# A nanobody against a DUF6950 domain-containing protein

A phenylalanine on a loop, ringed by nanobody side chains, is the landmark of this site on a DUF6950 domain-containing protein from Enterobacteriaceae. Every structure and outcome here is computed: a prediction, not an assay, decides how each design fares.

Target sequence: MFKKQAQLTDYINSLIGKPLQYGIVDCNIATLKVVDILFDTDYHDKIFQKYTDAKSGYALAKKEIGYTNAVDFLKKYYQETDIPSDGGLTIKKIKAGRLNEYHIGIVYSGFVLALKDGVFQMVPLFDTEYDLLLGVK

Starting nanobody (VHH): QVQLQESGGGLVQAGGSLRLSCAASGTTISSYSWGWYRQAPGKQREWVAGIDRSGNTKYADFVKGRFTISRDNAKNTVFLQMNSLKPEDTAVYYCNRLGRRRSERNYPWGKGTQVTVSS

Predicted complex (target, then binder):
């Protein structure tokens, strides 16, 4: 637990202040890295640095790891919860024509690391808009 | 209409203890998850502790085992026992409903209860 907590802390800190860069620093890359840290998986490296836009990123994630509906994928590892916990996730459904898009934030220390105005920032949890809160099973 | 009333704050010496209460009307405490938050002057409101419907509890890292959230369903009240208080714990403390969806956290904030820890 201490080793995973330290890895999570280090990773979260590395993202604060970083601008969006598809395939390197984006919500899907960050979310998959958190999953890998907490659950000892290897999803991140299958797509990291292998796409440069949202469309190709989606296609690659679908092909390589079956990441087609983010909520369905994440519920393999997470459950719906009322209580925030480190490494938990906030999910907000974003309208996107015919595609389901999700704004995903990472819960840490009572805050949420989320992409806001093109930059990863820490926002207090209570002030974060979300449709669903997920926590580790 | 749901109303939340926090009480039990006050002035206490460092190392001391306080027990905060959150009385709710217009809702049943046992049916939902609840949290405590705090806000010091000039700072953002931050989460302190939570208790879910099954009684499971979680705490912010800065608590470090000093606080305990609990509830009494018969009194329709949530509590925060605060021990080993430090000057940095000085803040107005608030309770509110926690929820896995934003729509479950739409209760108005109460007035809060002031906790002041002197050296």
């Amino acid at each position: 637990m201490f080793k995973k907590q330290a890895q999570l802390t280090d990773y979260i800190n590395s993202l604060i202040g970083k601008p969006l860069q598809y395939g390197i620093v984006d919500c899907n890359i960050a979310t998959l890295k958190v999953v890998d840290i907490l659950f000892d998986t290897d999803y991140h490296d299958k797509i990291f640095q292998k796409y440069t836009d949202a469309k190709s990123g989606y296609a690659l994630a679908k092909k390589e790891i079956g990441y087609t509906n983010a909520v369905d994928f994440l519920k393999k590892y997470y459950q719906e919860t009322d209580i925030p916990s480190d490494g938990g996730l906030t999910i907000k459904k974003i309208k996107a024509g015919r595609l389901n898009e999700y704004h995903i934030g990472i819960v840490y220390s009572g805050f949420v690391l989320a992409l806001k105005d093109g930059v990863f920032q820490m926002v207090p949890l209570f002030d974060t808009e979300y449709d669903l809160l997920l926590g580790v099973k | 209409q749901v109303q939340l009333q926090e009480s039990g704050g006050g002035l206490v010496q460092a190392g001391g203890s306080l027990r905060l209460s959150c009385a709710a009307s217009g809702t049943t405490i046992s049916s939902y998850s609840w949290g405590w938050y705090r806000q010091a002057p000039g700072k953002q409101r931050e989460w302190v502790a939570g208790i879910d419907r099954s009684g499971n509890t979680k705490y912010a890292d800065f608590v470090k085992g000093r606080f305990t959230i609990s509830r009494d369903n018969a009194k329709n009240t949530v509590f925060l026992q605060m021990n080993s208080l430090k000057p940095e714990d000085t803040a107005v403390y608030y309770c509110n409903r926690l929820g896995r969806r934003r729509s479950e956290r739409n209760y108005p904030w109460g007035k809060g209860t002031q906790v002041t820890v002197s050296s």

Residues are numbered sequentially along each chain, not by an antibody scheme. The landmark is the target's F126, initially surrounded by the binder's Y37, N96, R105 and W109. Nearby, the target offers the acidic E80 and D82, which pair with the binder's R100, and the nonpolar I83 and P84, which meet CDR2 and the framework. Each design applies one or two swaps to the running best.

## CDR3 along the target's F126 loop

The first design makes E104->D and R105->G in CDR3, and the predicted result is a large regression from the starting nanobody. The binder's E104 sits near the like charge of the target's D82, while R105 lies against the target's F126 and Y130 and hydrogen-bonds to Y130 and the backbone of F126 and T128. After the swaps, the binder cannot be placed reliably. Aspartate keeps the negative charge and glycine removes a whole side chain, so losing R105 is the likelier cause, although the pair cannot be separated.

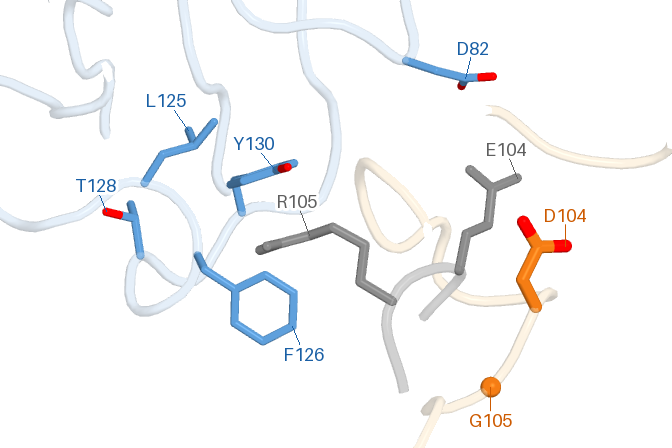
R105->G and E104->D laid onto the earlier pose near the target's D82, F126, T128 and Y130, with old side chains gray, new ones orange and target residues blue. These views use one predicted model apiece and draw its polar contacts as dashes; the text follows the consensus of the predictions, so the two can differ.

Introduced into CDR3, R102->Y and N106->V are a predicted improvement for binding. The binder's R102 rests against the target's E129; tyrosine keeps that contact, extends it to Y130 and forms a backbone hydrogen bond with Y130. Position 106 has no lasting target contact as either residue. Elsewhere, the binder's Y107 reaches the target's F126, W47 reaches I83 and R105 bonds to the backbone of L125, while R101 loses its salt bridge to E80. A flat ring may seat the loop better than a flexible arginine, though valine could contribute indirectly. Both swaps enter the running best.

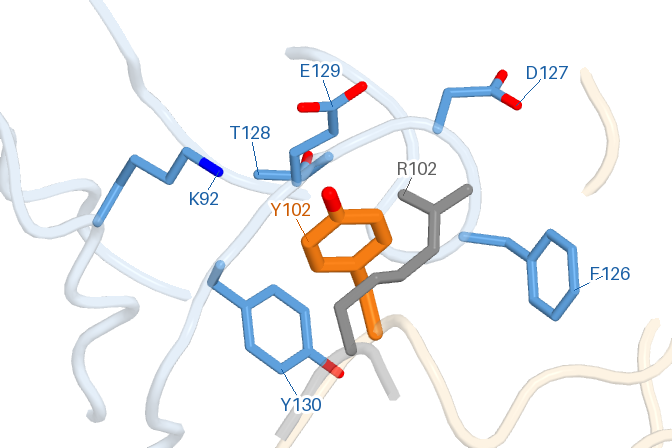
R102->Y with the target's K92 and its stretch from F126 to Y130.

G99->T, also in CDR3, is expected to weaken binding sharply. The binder's G99 uses its backbone to hydrogen-bond with the target's D82 and Y130, bridging the two loops of the site. Threonine yields no dependable model of the complex. Glycine allows close approach and unusual backbone angles, and a branched side chain probably interferes with one or both.

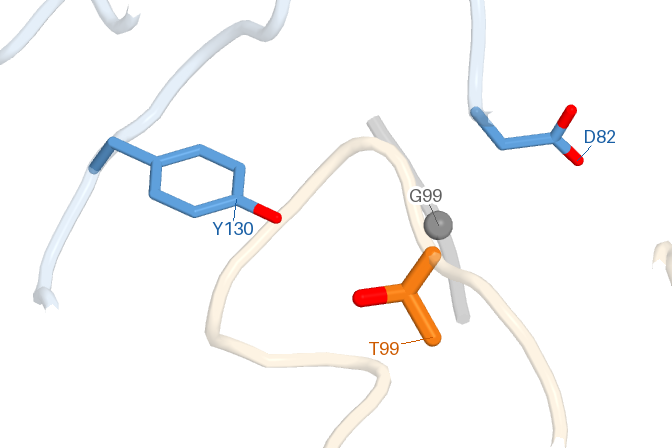
G99->T with the target's D82 and Y130.

The R105->E change seems, in the model, to hurt badly. The binder's arginine lies against the target's F126 and Y130 and donates hydrogen bonds to the backbone of L125, F126 and T128. Glutamate holds none of these, and the binder's framework residues Y37, E46 and W47 lose contact with the target's F126, F111 and G110, respectively. A carboxylate cannot donate to backbone carbonyls, which suggests that arginine is an anchor here and could also account for the result with glycine.

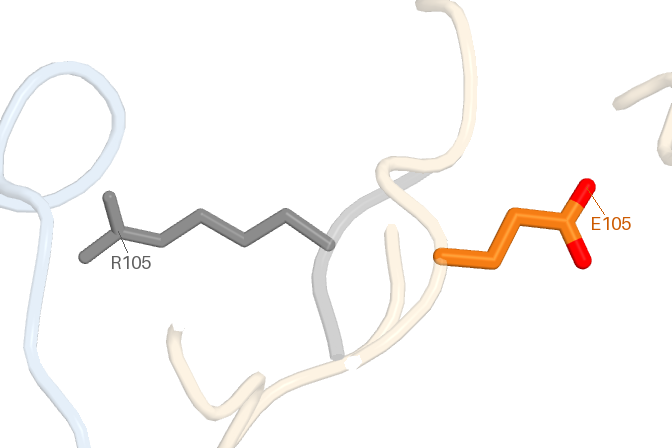
R105->E, with the old binder laid onto the new pose and no target residue close enough to draw.

With R97->N at the base of CDR3, the prediction is a steep regression from the running best. The binder's R97 only grazes the target's F126, yet with asparagine no convincing complex emerges. So slight a contact does not explain the loss; the arginine may help support the shape of CDR3.

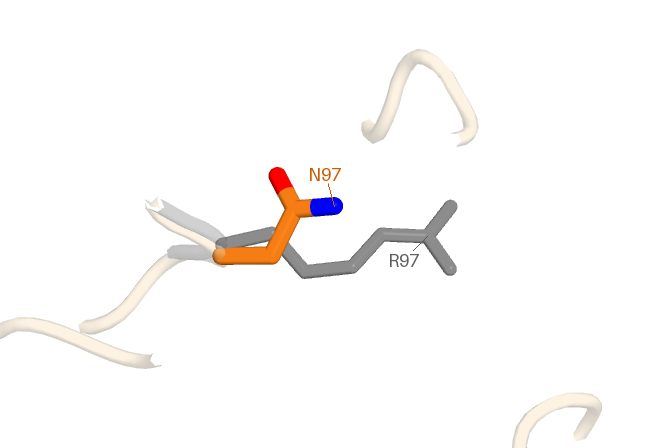
R97->N laid onto the earlier pose, with no target residue close enough to draw.

## CDR2, CDR3 and the surface around the target's D82

Introduced together, I51->F in CDR2 and R100->Y in CDR3 are a major predicted setback. Binder position 51 merely brushes the target's I83 before and after. R100, however, forms salt bridges with the target's E80 and D82, a backbone-mediated bond to D82, and backbone bonds with L132 and L133. Tyrosine gives these up and lies against the target's F126 instead. The binder's R53 loses its salt bridge to D82, G99 loses its bonds to D82 and Y130, and Y102 now meets the target's K92. The loop appears to have shifted, plausibly because of position 100, but this design cannot apportion the blame.

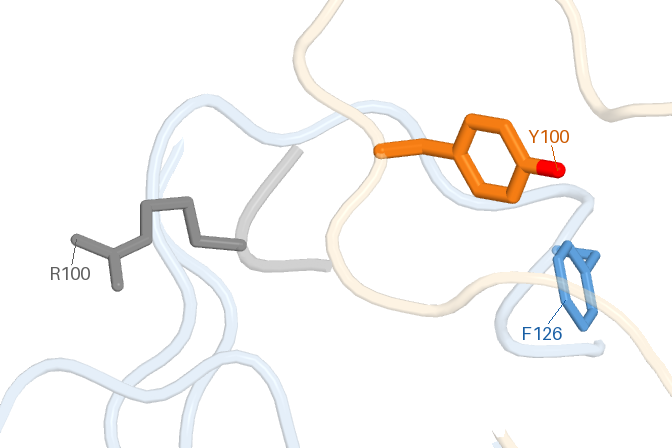
R100->Y with the target's F126, the old binder laid onto the new pose.

G50->I in CDR2 and R101->E in CDR3 are expected to weaken binding greatly. The binder's G50 lies just within reach of the target's I83, and R101 hydrogen-bonds to the backbone of the target's D131. The altered binder finds no trustworthy position. Isoleucine may crowd a space that glycine leaves open, and glutamate brings negative charge to an acidic surface, so either could be responsible.

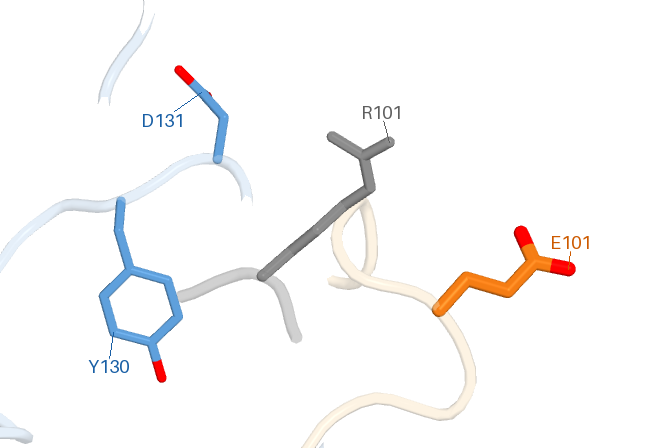
R101->E laid onto the earlier pose beside the target's Y130 and D131.

The R100->K change seems to hurt predicted binding. Lysine retains the salt bridge to the target's E80 and the backbone bonds involving D82 and L133. It loses the salt bridge to D82, the close fit against E80 and the backbone bond with L132. Positive charge alone is apparently not enough: arginine's broad guanidinium group can span neighboring carboxylates more readily than lysine's compact amine.

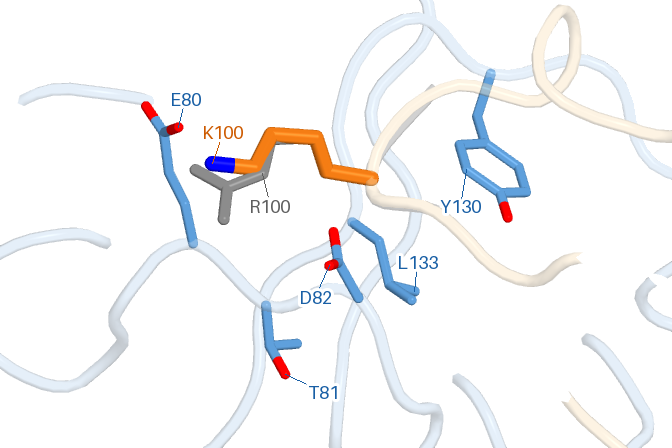
R100->K with the target's E80, T81, D82, Y130 and L133.

For Y107->G in CDR3, the computed verdict is a regression from the running best. The binder's tyrosine rests against the target's F126, whereas glycine makes no persistent contact. The swap probably uncovers part of the phenylalanine ring and may also loosen CDR3.

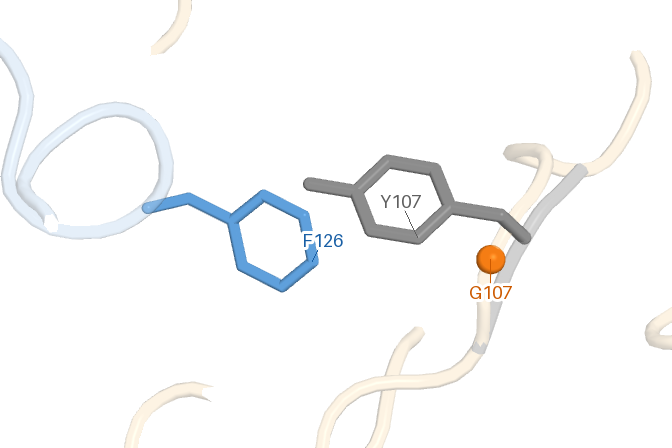
Y107->G with the target's F126.

Introduced into CDR3, G99->N and R101->L are a severe setback for predicted binding. The binder's G99 bonds with the target's D82 and Y130, and R101 with the backbone of D131; after the swaps, no reliable arrangement is found. The result fits the idea, raised by threonine, that position 99 tolerates a side chain poorly. Leucine also removes a charge and a hydrogen-bond donor, however, so the cause remains ambiguous.

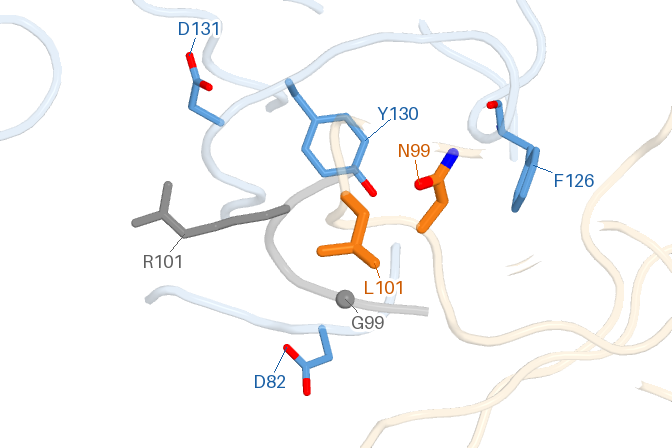
G99->N and R101->L laid onto the earlier pose with the target's D82, F126, Y130 and D131.

R100->Y, this time alone, is expected to weaken binding drastically. In place of arginine's network with the target's E80, D82, L132 and L133, there is no credible complex at all. This swap is therefore sufficient for a large predicted loss without I51->F. A bulky, uncharged ring seems a poor match for this acidic patch.

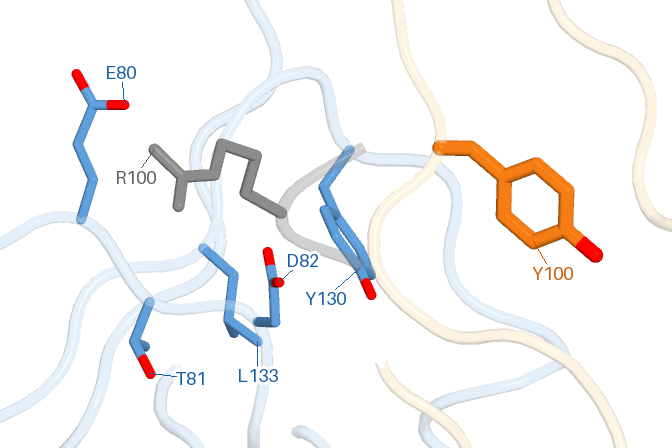
R100->Y laid onto the earlier pose with the target's E80, T81, D82, Y130 and L133.

## The surfaces around the target's I83 and E129

The K58->N change in CDR2 seems to help predicted binding. The binder's lysine leans on the target's I83, whereas asparagine hydrogen-bonds to the backbone of P84. The binder's W47 also loses its contact with I83. A short amide with a defined backbone partner may suit this spot better than a long, charged side chain beside a nonpolar residue. N58 joins the running best.

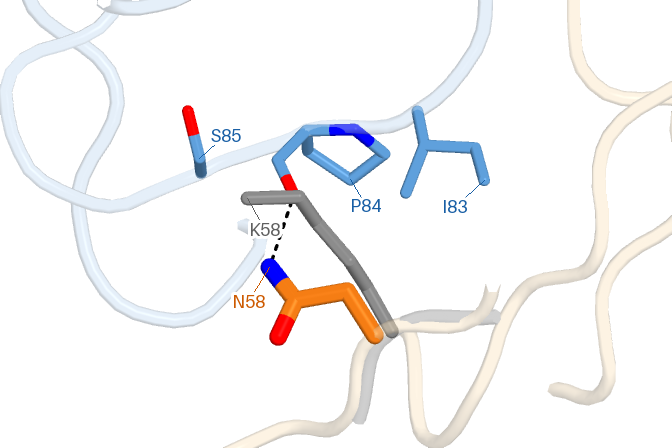
K58->N with the target's I83, P84 and S85.

R100->A in CDR3 is modelled as a regression from the new running best. Alanine preserves the backbone bonds involving the target's D82 and L133, but loses the salt bridges to E80 and D82 and the bond with L132. The binder's N96, L98 and G99 also let go of the target's F126, P84 and D82, respectively. Since alanine and lysine both cost less than tyrosine, a small or flexible residue apparently lets the backbone stay in place, while arginine adds the best charge pairing.

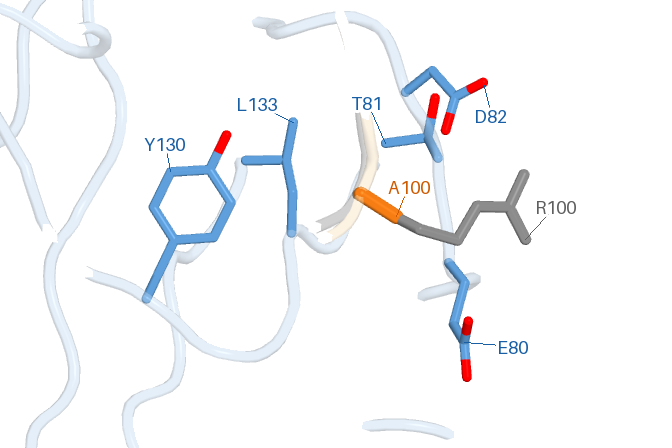
R100->A with the target's E80, T81, D82, Y130 and L133.

Introduced into CDR3, Y102->F is an improvement for predicted binding. The binder's tyrosine lies against the target's T128 and E129 and shares a backbone bond with Y130. Phenylalanine extends the packing to D127 and makes a backbone-mediated bond to E129, while the binder's R100 takes over the bond with Y130. In the framework, W47 regains the target's I83, Q44 moves from P124 to F111, E46 leaves F111, and D61 draws away from the like-charged D86. Removing the hydroxyl may let the ring settle further along the target loop, with small adjustments across the interface. F102 is carried forward.

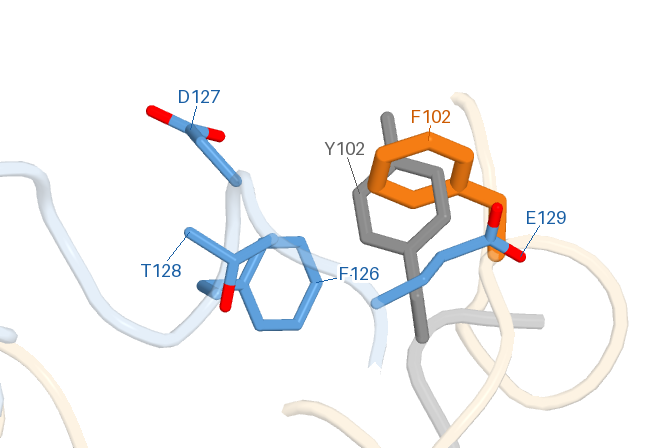
Y102->F with the target's F126, D127, T128 and E129, the old binder laid onto the new pose.

L98->K in CDR3 is expected to weaken binding considerably. The binder's leucine sits against the target's I83, and with lysine the complex can no longer be modelled with confidence. Although the wider surface is acidic, this particular contact is nonpolar, and burying a charge there is probably costly.

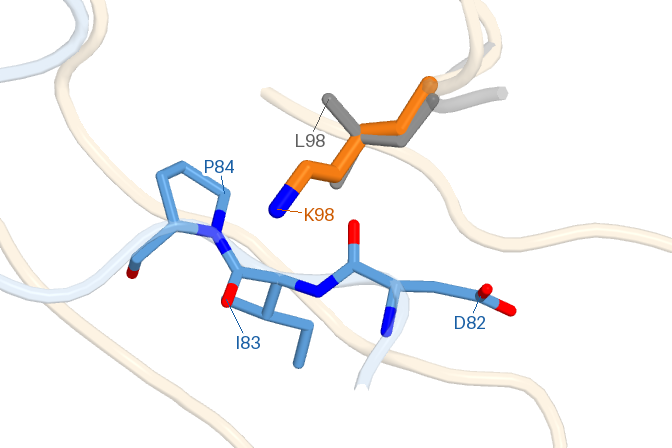
L98->K laid onto the earlier pose with the target's D82, I83 and P84.

The paired CDR3 changes R97->K and F102->M seem to hurt in the prediction. Lysine loses the arginine's faint contact with the target's F126. Methionine touches only the target's E129, giving up the ring's contacts with D127 and T128 and the hydrogen bond to E129. The binder's Q44, E46 and D61 revert to their earlier neighbors, including the unfavorable D86, and both W47 and L98 leave the target's I83. A flexible chain may cover this loop less well than a ring, but the swap at position 97 could share the responsibility.

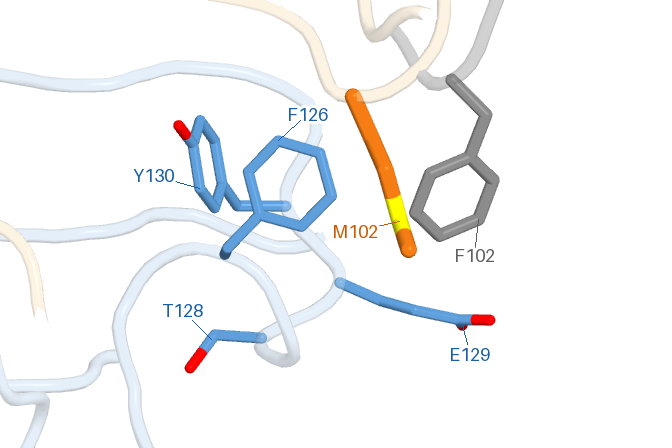
F102->M with the target's F126, T128, E129 and Y130, the old binder laid onto the new pose.

## The complete interface

The best design overall carries K58->N, R102->F (by way of tyrosine) and N106->V. Its interface is modelled with confidence, and it is predicted to bind far better than the starting nanobody.

Final sequence: QVQLQESGGGLVQAGGSLRLSCAASGTTISSYSWGWYRQAPGKQREWVAGIDRSGNTNYADFVKGRFTISRDNAKNTVFLQMNSLKPEDTAVYYCNRLGRRFSERVYPWGKGTQVTVSS

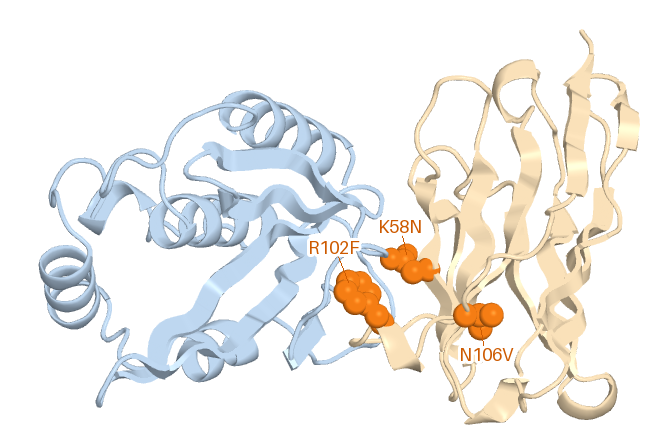
The whole final complex, with the target pale blue, the binder pale orange and side chains that differ from the start as orange spheres.

The predictions favor a binder that encloses the target's F126, here with Y37, N96, R105, Y107 and W109. Binder position 105 does best as arginine, which also bonds to the target's backbone, and position 107 prefers its aromatic ring to glycine. On the acidic side, the predictions favor arginine at binder position 100, which ends up paired with the target's E80 while R53 and R101 meet D82 and D131. They also favor glycine at binder position 99, a nonpolar leucine at 98 against the target's I83, asparagine at 58 for the backbone of P84, and phenylalanine at 102 along D127 to E129. R97 is worth keeping despite its marginal contact, while the value of V106 is unresolved.

The changes the predictions argue against are an added side chain at binder position 99, a bulky ring at 100, a positive charge at 98 and a negative one at 105.